Scientist: The target is a DUF3168 domain-containing protein from Ruminococcus, with the sequence MSVLSKNLFTSIVGMFNEIIPAYFEDAAQDNEPIYCVINSPIRTGITDEDAELIAFYVDVYGNDKLFDNGEDIIDVCDNLRNRLNKSIIKALQLSGHLNFEKETPLQEAEFDINHRRQEWTARVFYYNKEGD

The starting minibinder is SRREEYEGLSDEEIQEARKERFRQEKVAKYERIVEEGLMTDEEAIQLVEFAIEVSRFKEFFRELKPYVERLIEEKRRRGQ

Backbone model:
Amino acid sequence: MSVLSKNLFTSIVGMFNEIIPAYFEDAAQDNEPIYCVINSPIRTGITDEDAELIAFYVDVYGNDKLFDNGEDIIDVCDNLRNRLNKSIIKALQLSGHLNFEKETPLQEAEFDINHRRQEWTARVFYYNKEGD
Amino acid sequence: SRREEYEGLSDEEIQEARKERFRQEKVAKYERIVEEGLMTDEEAIQLVEFAIEVSRFKEFFRELKPYVERLIEEKRRRGQ
Repeated sequence: MSVLSKNLFTSIVGMFNEIIPAYFEDAAQDNEPIYCVINSPIRTGITDEDAELIAFYVDVYGNDKLFDNGEDIIDVCDNLRNRLNKSIIKALQLSGHLNFEKETPLQEAEFDINHRRQEWTARVFYYNKEGD
Repeated sequence: SRREEYEGLSDEEIQEARKERFRQEKVAKYERIVEEGLMTDEEAIQLVEFAIEVSRFKEFFRELKPYVERLIEEKRRRGQ
């Protein structure tokens, strides 16, 4: 069973999806004013307590041509950071928390679309029934 | 006119271009993951399998999986 990655990213995607539409490893979606994509996860380290450090991107997209209500992608990104930084991840056979690392504006030159990339890490404590 | 065609890409044309960029970026990303060992071989396959399960781009990821498996096999043969 692909327990670790599936349980982890199902939970992470769900946490972001409580705030704005969130997808995993997905191309931009043309009918939504603002949404995000969780993608490109890699393991960056393991701590002394066997916690795994998983880095990933949260790519936030906004389509100014589709908006007529003035919502600012920067305010949305601030809300994601403020709501989710240090939030607890709970899933089957693991727990952990999210840490916001930084945010970079990215320009999509071929398209008139706002794109901001947030870099996050998850500090994940892996366990099984026998050990707990 | 020709100039209007460049500037007048339809929403559908824009979405297809974004999807093609996505495909190219994912292929390049998984090539890097395998070649640089940014995840274990098992982790890389698990991520592609999860994407098959949940992404709206399932067909692409179904095609990507055997390609990633081939990359892993080739790396193993070179590294041994």

Every structure and outcome here is computed, with no experimental measurement behind it.

Is R21I/L38M/E43Y predicted to enhance binding?

Colleague: No, it greatly reduces predicted binding. In the parent, binder Arg21 forms salt bridges with target Glu108 and Glu110, binder Glu43 pairs with target Arg43, and binder Leu38 only grazes the surface. The variant has no reliable docking arrangement. Losing the charge pairs may be responsible, but the substitutions cannot be judged separately.

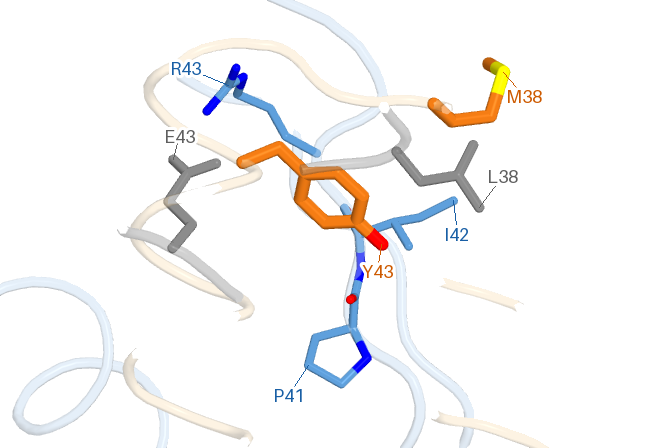
E43Y and L38M on the parent's pose near target Pro41, Ile42 and Arg43, with old side chains gray, new ones orange and target residues blue. These views use one predicted model apiece and draw its polar contacts as dashes; some don't hold up in repeat predictions, and the text doesn't count them.

Scientist: Which label do the predictions give V54K: beneficial, detrimental or neutral?

Colleague: Strongly beneficial, so it becomes the parent. At the end of the binder's second helix, Val54 rests against target Phe24, whereas lysine only brushes it. Nearby, binder Ala51 gains contact with that ring, Leu47 reaches target Phe9, and Glu49 pairs with target Lys6. The gain may come from the helix seating better as a whole.

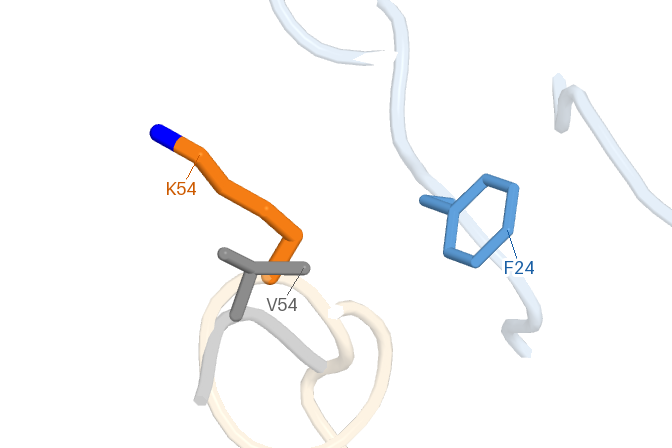
V54K beside target Phe24.

Scientist: Does G79Q strengthen the binder's modelled hold?

Colleague: No, predicted binding stays roughly where it is, and the parent stands. Position 79 lies at the far end of the binder's third helix, where neither glycine nor glutamine makes lasting contact with the target.

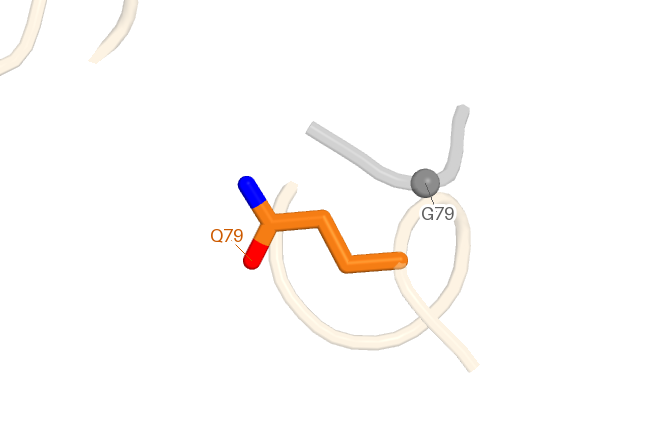
G79Q, with no target residue close enough to draw.

Scientist: With R2I/Y30W/F61K, would you expect a stronger or weaker binder?

Colleague: Much weaker, by prediction. Binder Ile2 gains contact with target Ala109, but Y30W removes a hydrogen bond to target Glu25, and F61K removes a ring lying against that same glutamate. Binder Phe22 loses touch with it too. Binder Lys29 picks up a salt bridge there, apparently too little to compensate.

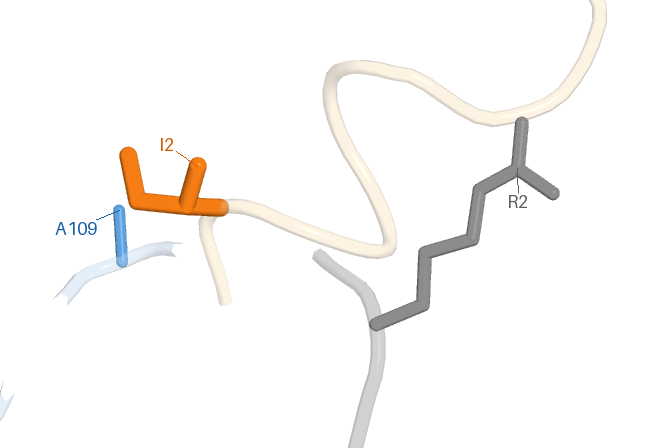
R2I near target Ala109, with the old binder laid onto the new pose.

Scientist: Does I14E/F22S enhance binding in the model?

Colleague: No, it reduces predicted binding. Both positions are in the binder's first helix. Ile14 lies against target Glu110, while its replacement meets target Phe111. Binder Phe22 covers target Glu25, Asp26 and Ala27, but serine reaches only Ala27. The smaller side chain plausibly leaves that loop less well covered, though the added negative charge could also hurt.

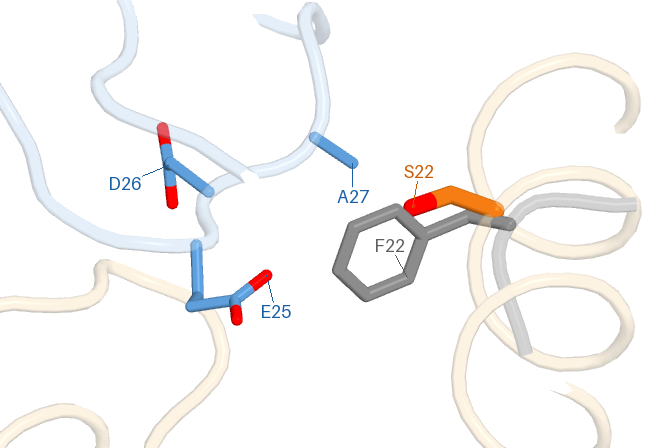
F22S beside target Glu25, Asp26 and Ala27.

Scientist: How would you label the prediction for Y6R/R18E/F61L?

Colleague: Strongly detrimental. Binder Arg18 gives up its salt bridge with target Glu110, and the new glutamate sits near target Asp30, a like charge. The binder also loses Tyr6 against target Ala109 and Phe61 against target Glu25, and its pose shifts. Reversing a positive charge seems a poor match for this acidic surface.

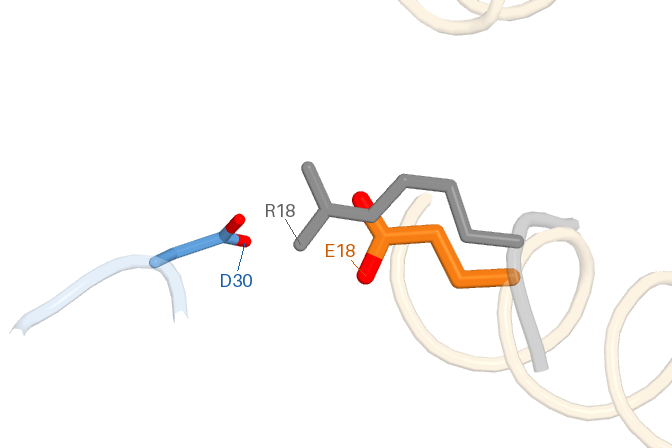
R18E near target Asp30, with the old binder laid onto the new pose.

Scientist: Is Y30K/E49F/R56L expected to strengthen the hold?

Colleague: No, predicted binding gets far weaker. In the parent, binder Arg56 lies along target Tyr23 and Gln29 and pairs with Asp26 and Glu32, which leucine cannot do. The binder's Glu49 salt bridge to target Lys6 and Tyr30 hydrogen bond to target Glu25 also go. It docks differently, with Leu56 on target Thr10 and Val13 and Lys30 paired with target Asp50.

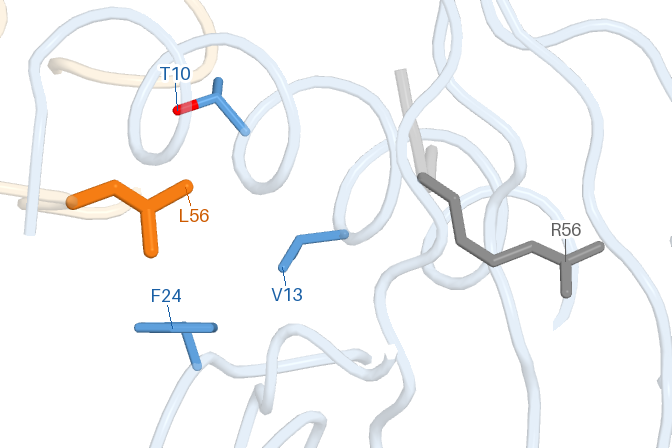
R56L near target Thr10, Val13 and Phe24, with the old binder laid onto the new pose.

Scientist: Would F22V/E43L give a stronger or weaker predicted binder?

Colleague: Far weaker, with no dependable pose in the model. Valine has less reach than binder Phe22 across target residues 25 to 27, and leucine cannot replace the salt bridge from binder Glu43 to target Arg43. Either loss could matter.

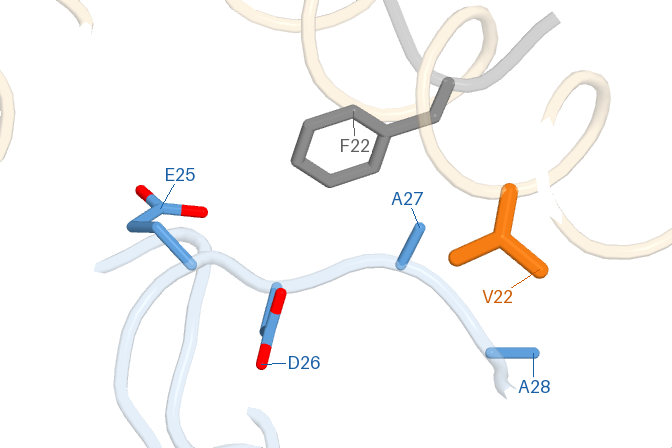
F22V on the parent's pose near target Glu25, Asp26, Ala27 and Ala28.

Scientist: Does F57H enhance predicted binding?

Colleague: No, it reduces it. Binder Phe57, in the loop after the second helix, sits against target Ala27. Histidine keeps that contact and adds hydrogen bonds to target Asp26 and the Ala27 backbone. The contacts look richer, so they don't explain the decline.

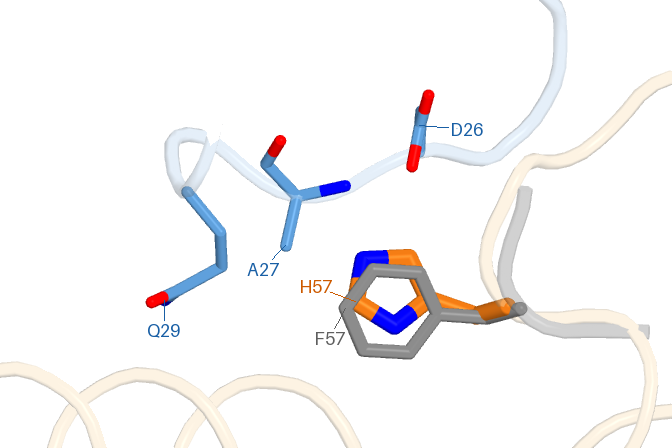
F57H beside target Asp26, Ala27 and Gln29.

Scientist: Is S1N/S55T/F61L computed to be beneficial, detrimental or neutral?

Colleague: Detrimental. Binder Asn1 gains a backbone hydrogen bond with target Phe111. Binder Thr55 keeps serine's bond to the target Glu25 backbone and adds one to Asp26. However, binder Leu61 scarcely reaches Glu25, binder Tyr30 loses its bond there, and binder Leu38 and Met39 let go of target Arg43. Those losses may outweigh the gains.

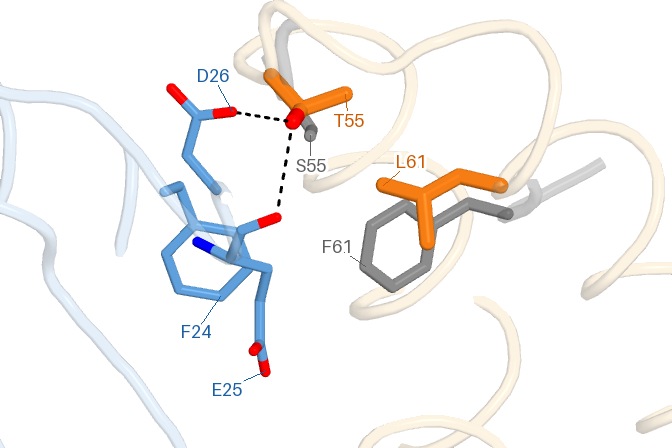
S55T and F61L near target Phe24, Glu25 and Asp26.

Scientist: Does S1V/F22R/E43I strengthen the modelled hold?

Colleague: No, predicted binding gets much weaker, and no convincing complex emerges. Binder Ser1 has little contact to lose, but the Phe22 ring and the Glu43 salt bridge are both removed. Tyrosine, leucine and isoleucine at binder position 43 all accompany a lost pose, suggesting the acid matters, although each comes with other substitutions.

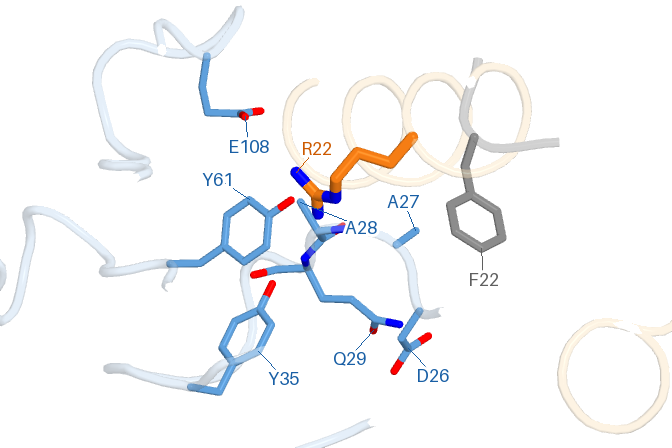
F22R on the parent's pose near target Asp26, Ala27, Gln29 and Glu108.

Scientist: Would you expect F50H/S55P to bind more strongly or more weakly?

Colleague: Much more weakly; the model cannot place it with confidence. Binder Phe50 occupies a largely nonpolar patch formed by target Phe9, Thr10, Val13 and Phe24, where histidine is probably too polar. Proline at binder position 55 also has no hydroxyl or backbone NH to bond with the target Glu25 backbone as serine does.

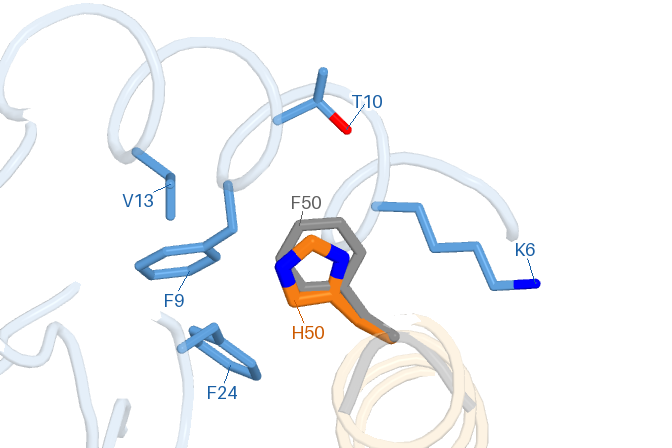
F50H on the parent's pose near target Lys6, Phe9, Thr10, Val13 and Phe24.

Scientist: Is F50R/A51S predicted to enhance binding?

Colleague: No, it sharply reduces predicted binding, again without a trustworthy pose. Arginine would bring a positive charge into that patch, close to target Lys6. Serine adds polarity where binder Ala51 meets target Phe24 and Glu25. Burying polar groups without partners is a plausible cost.

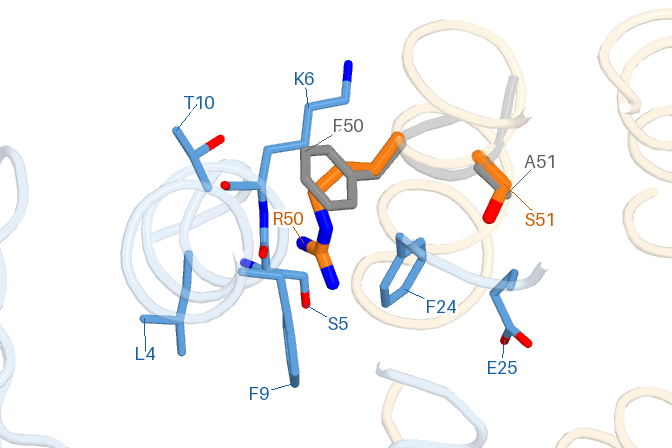
F50R and A51S on the parent's pose near target Lys6, Phe9, Phe24 and Glu25.

Scientist: What label does the model give R21I/E42S?

Colleague: Detrimental. In this parent, binder Arg21 has no persistent target contact, and neither does isoleucine. Binder Glu42 leans on target Ser2, which the shorter serine hardly reaches, and binder Leu47 loses target Phe9. A loosened second helix could account for the decline.

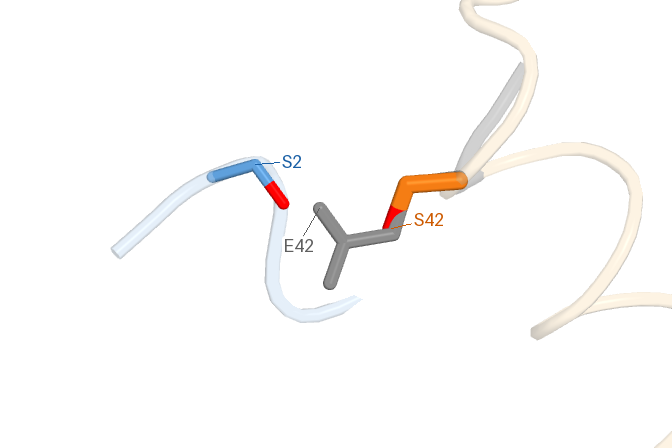
E42S beside target Ser2.

Scientist: Should R56I/F61Y strengthen the hold, according to the predictions?

Colleague: No, predicted binding gets far weaker and the docking becomes uncertain. Tyrosine retains a ring where binder Phe61 meets target Glu25, but isoleucine cannot reproduce the salt bridges from binder Arg56 to target Asp26 and Glu32. As with R56L, I suspect the missing arginine, though neither design isolates it.

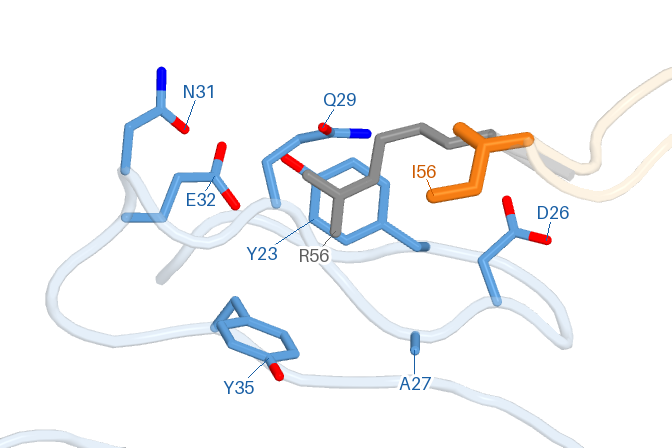
R56I near target Tyr23, Asp26, Gln29, Glu32 and Tyr35.

Scientist: Would K19E/F50V make a stronger or weaker binder in the model?

Colleague: Stronger in the prediction, and it becomes the parent. Binder position 19 stays clear of the target either way. Binder Val50 keeps target Phe9 and Phe24, trading Thr10 and Val13 for Lys6. Binder Arg21 and Lys29 gain salt bridges to target Glu110 and Glu25, respectively. The patch evidently accepts a smaller nonpolar side chain, but the credit belongs to the pair.

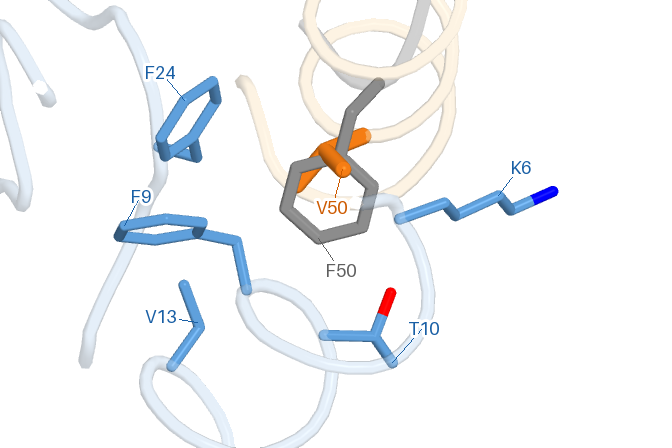
F50V near target Lys6, Phe9, Thr10, Val13 and Phe24.

Scientist: Does K29Y/V50H enhance computed binding?

Colleague: No, it reduces it. Binder Tyr29 rests on target Ser40 and Pro41 and bonds to the latter's backbone, but forfeits lysine's salt bridge to target Glu25. Binder His50 retains target Lys6 and Phe24 while losing Phe9. That again fits a preference for nonpolar residues at 50, although the lost charge pair may contribute.

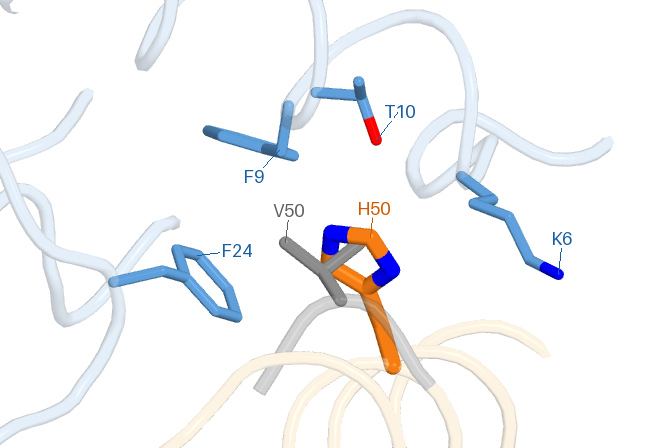
V50H near target Lys6, Phe9, Thr10 and Phe24.

Scientist: Is the prediction for Q15E/F57H/G79Q beneficial, detrimental or neutral?

Colleague: Beneficial, so these substitutions are kept. Binder Glu15 loses glutamine's faint contacts, and Gln79 makes none. Binder His57 hydrogen bonds to target Asp26, where phenylalanine lies against Asp26 and Ala27. Binder Arg3 and Arg18 gain interactions with target Glu110, while several contacts with target Glu25 fade. On the earlier parent, F57H alone is unfavorable and G79Q neutral, so Q15E or the changed background may matter; the contacts don't settle it.

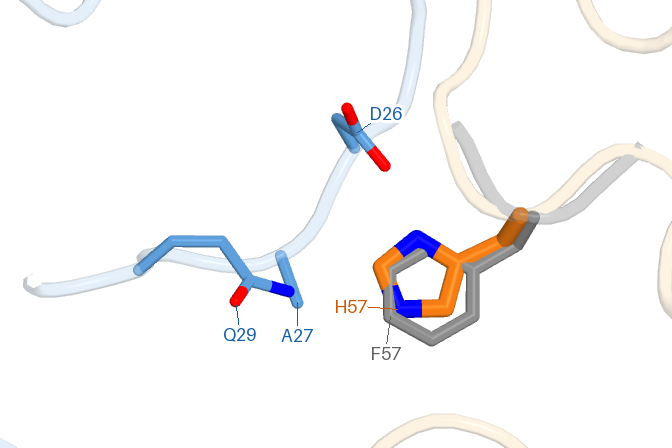
F57H beside target Asp26, Ala27 and Gln29.

Scientist: Which design is best overall?

Colleague: That one, carrying Q15E/K19E/F50V/V54K/F57H/G79Q. It has a confidently modelled interface and is predicted to bind far better than the start. Its sequence is SRREEYEGLSDEEIEEAREERFRQEKVAKYERIVEEGLMTDEEAIQLVEVAIEKSRHKEFFRELKPYVERLIEEKRRRQQ

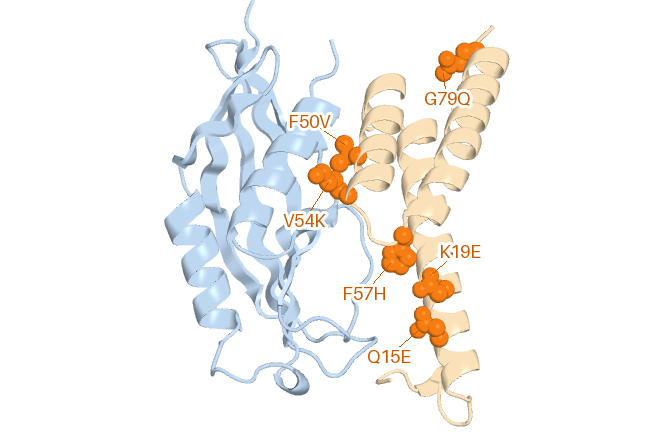
The final complex, with the target pale blue, the binder pale orange and side chains that differ from the start as orange spheres.

Scientist: What does this target want from a binder?

Colleague: The predictions favor a nonpolar helix face against target Phe9 and Phe24, supplied by binder Leu47, Val50 and Ala51. Valine is large enough at 50. Lysine is favored over valine at neighboring 54, where it finally rests on target Val13.

Around that patch, they favor complementary charges. Binder Arg56 reaches target Asp26 and Glu32, binder Lys26 and Lys29 meet target Glu25, and binder Arg3, Arg18 and Arg21 gather around target Glu110. Acids suit binder positions 43 and 53, opposite target Arg43 and Lys6. The rings of binder Phe22 and Phe61 cover the target's loop from Glu25 to Ala27.

The predictions discourage histidine or arginine at binder position 50, hydrophobic replacements for Glu43 or Arg56, an acid at 18, and losing either ring. Most of that evidence comes from combined substitutions, so individual roles remain inferences. Extra hydrogen bonds alone, as F57H shows, do not assure better predicted binding.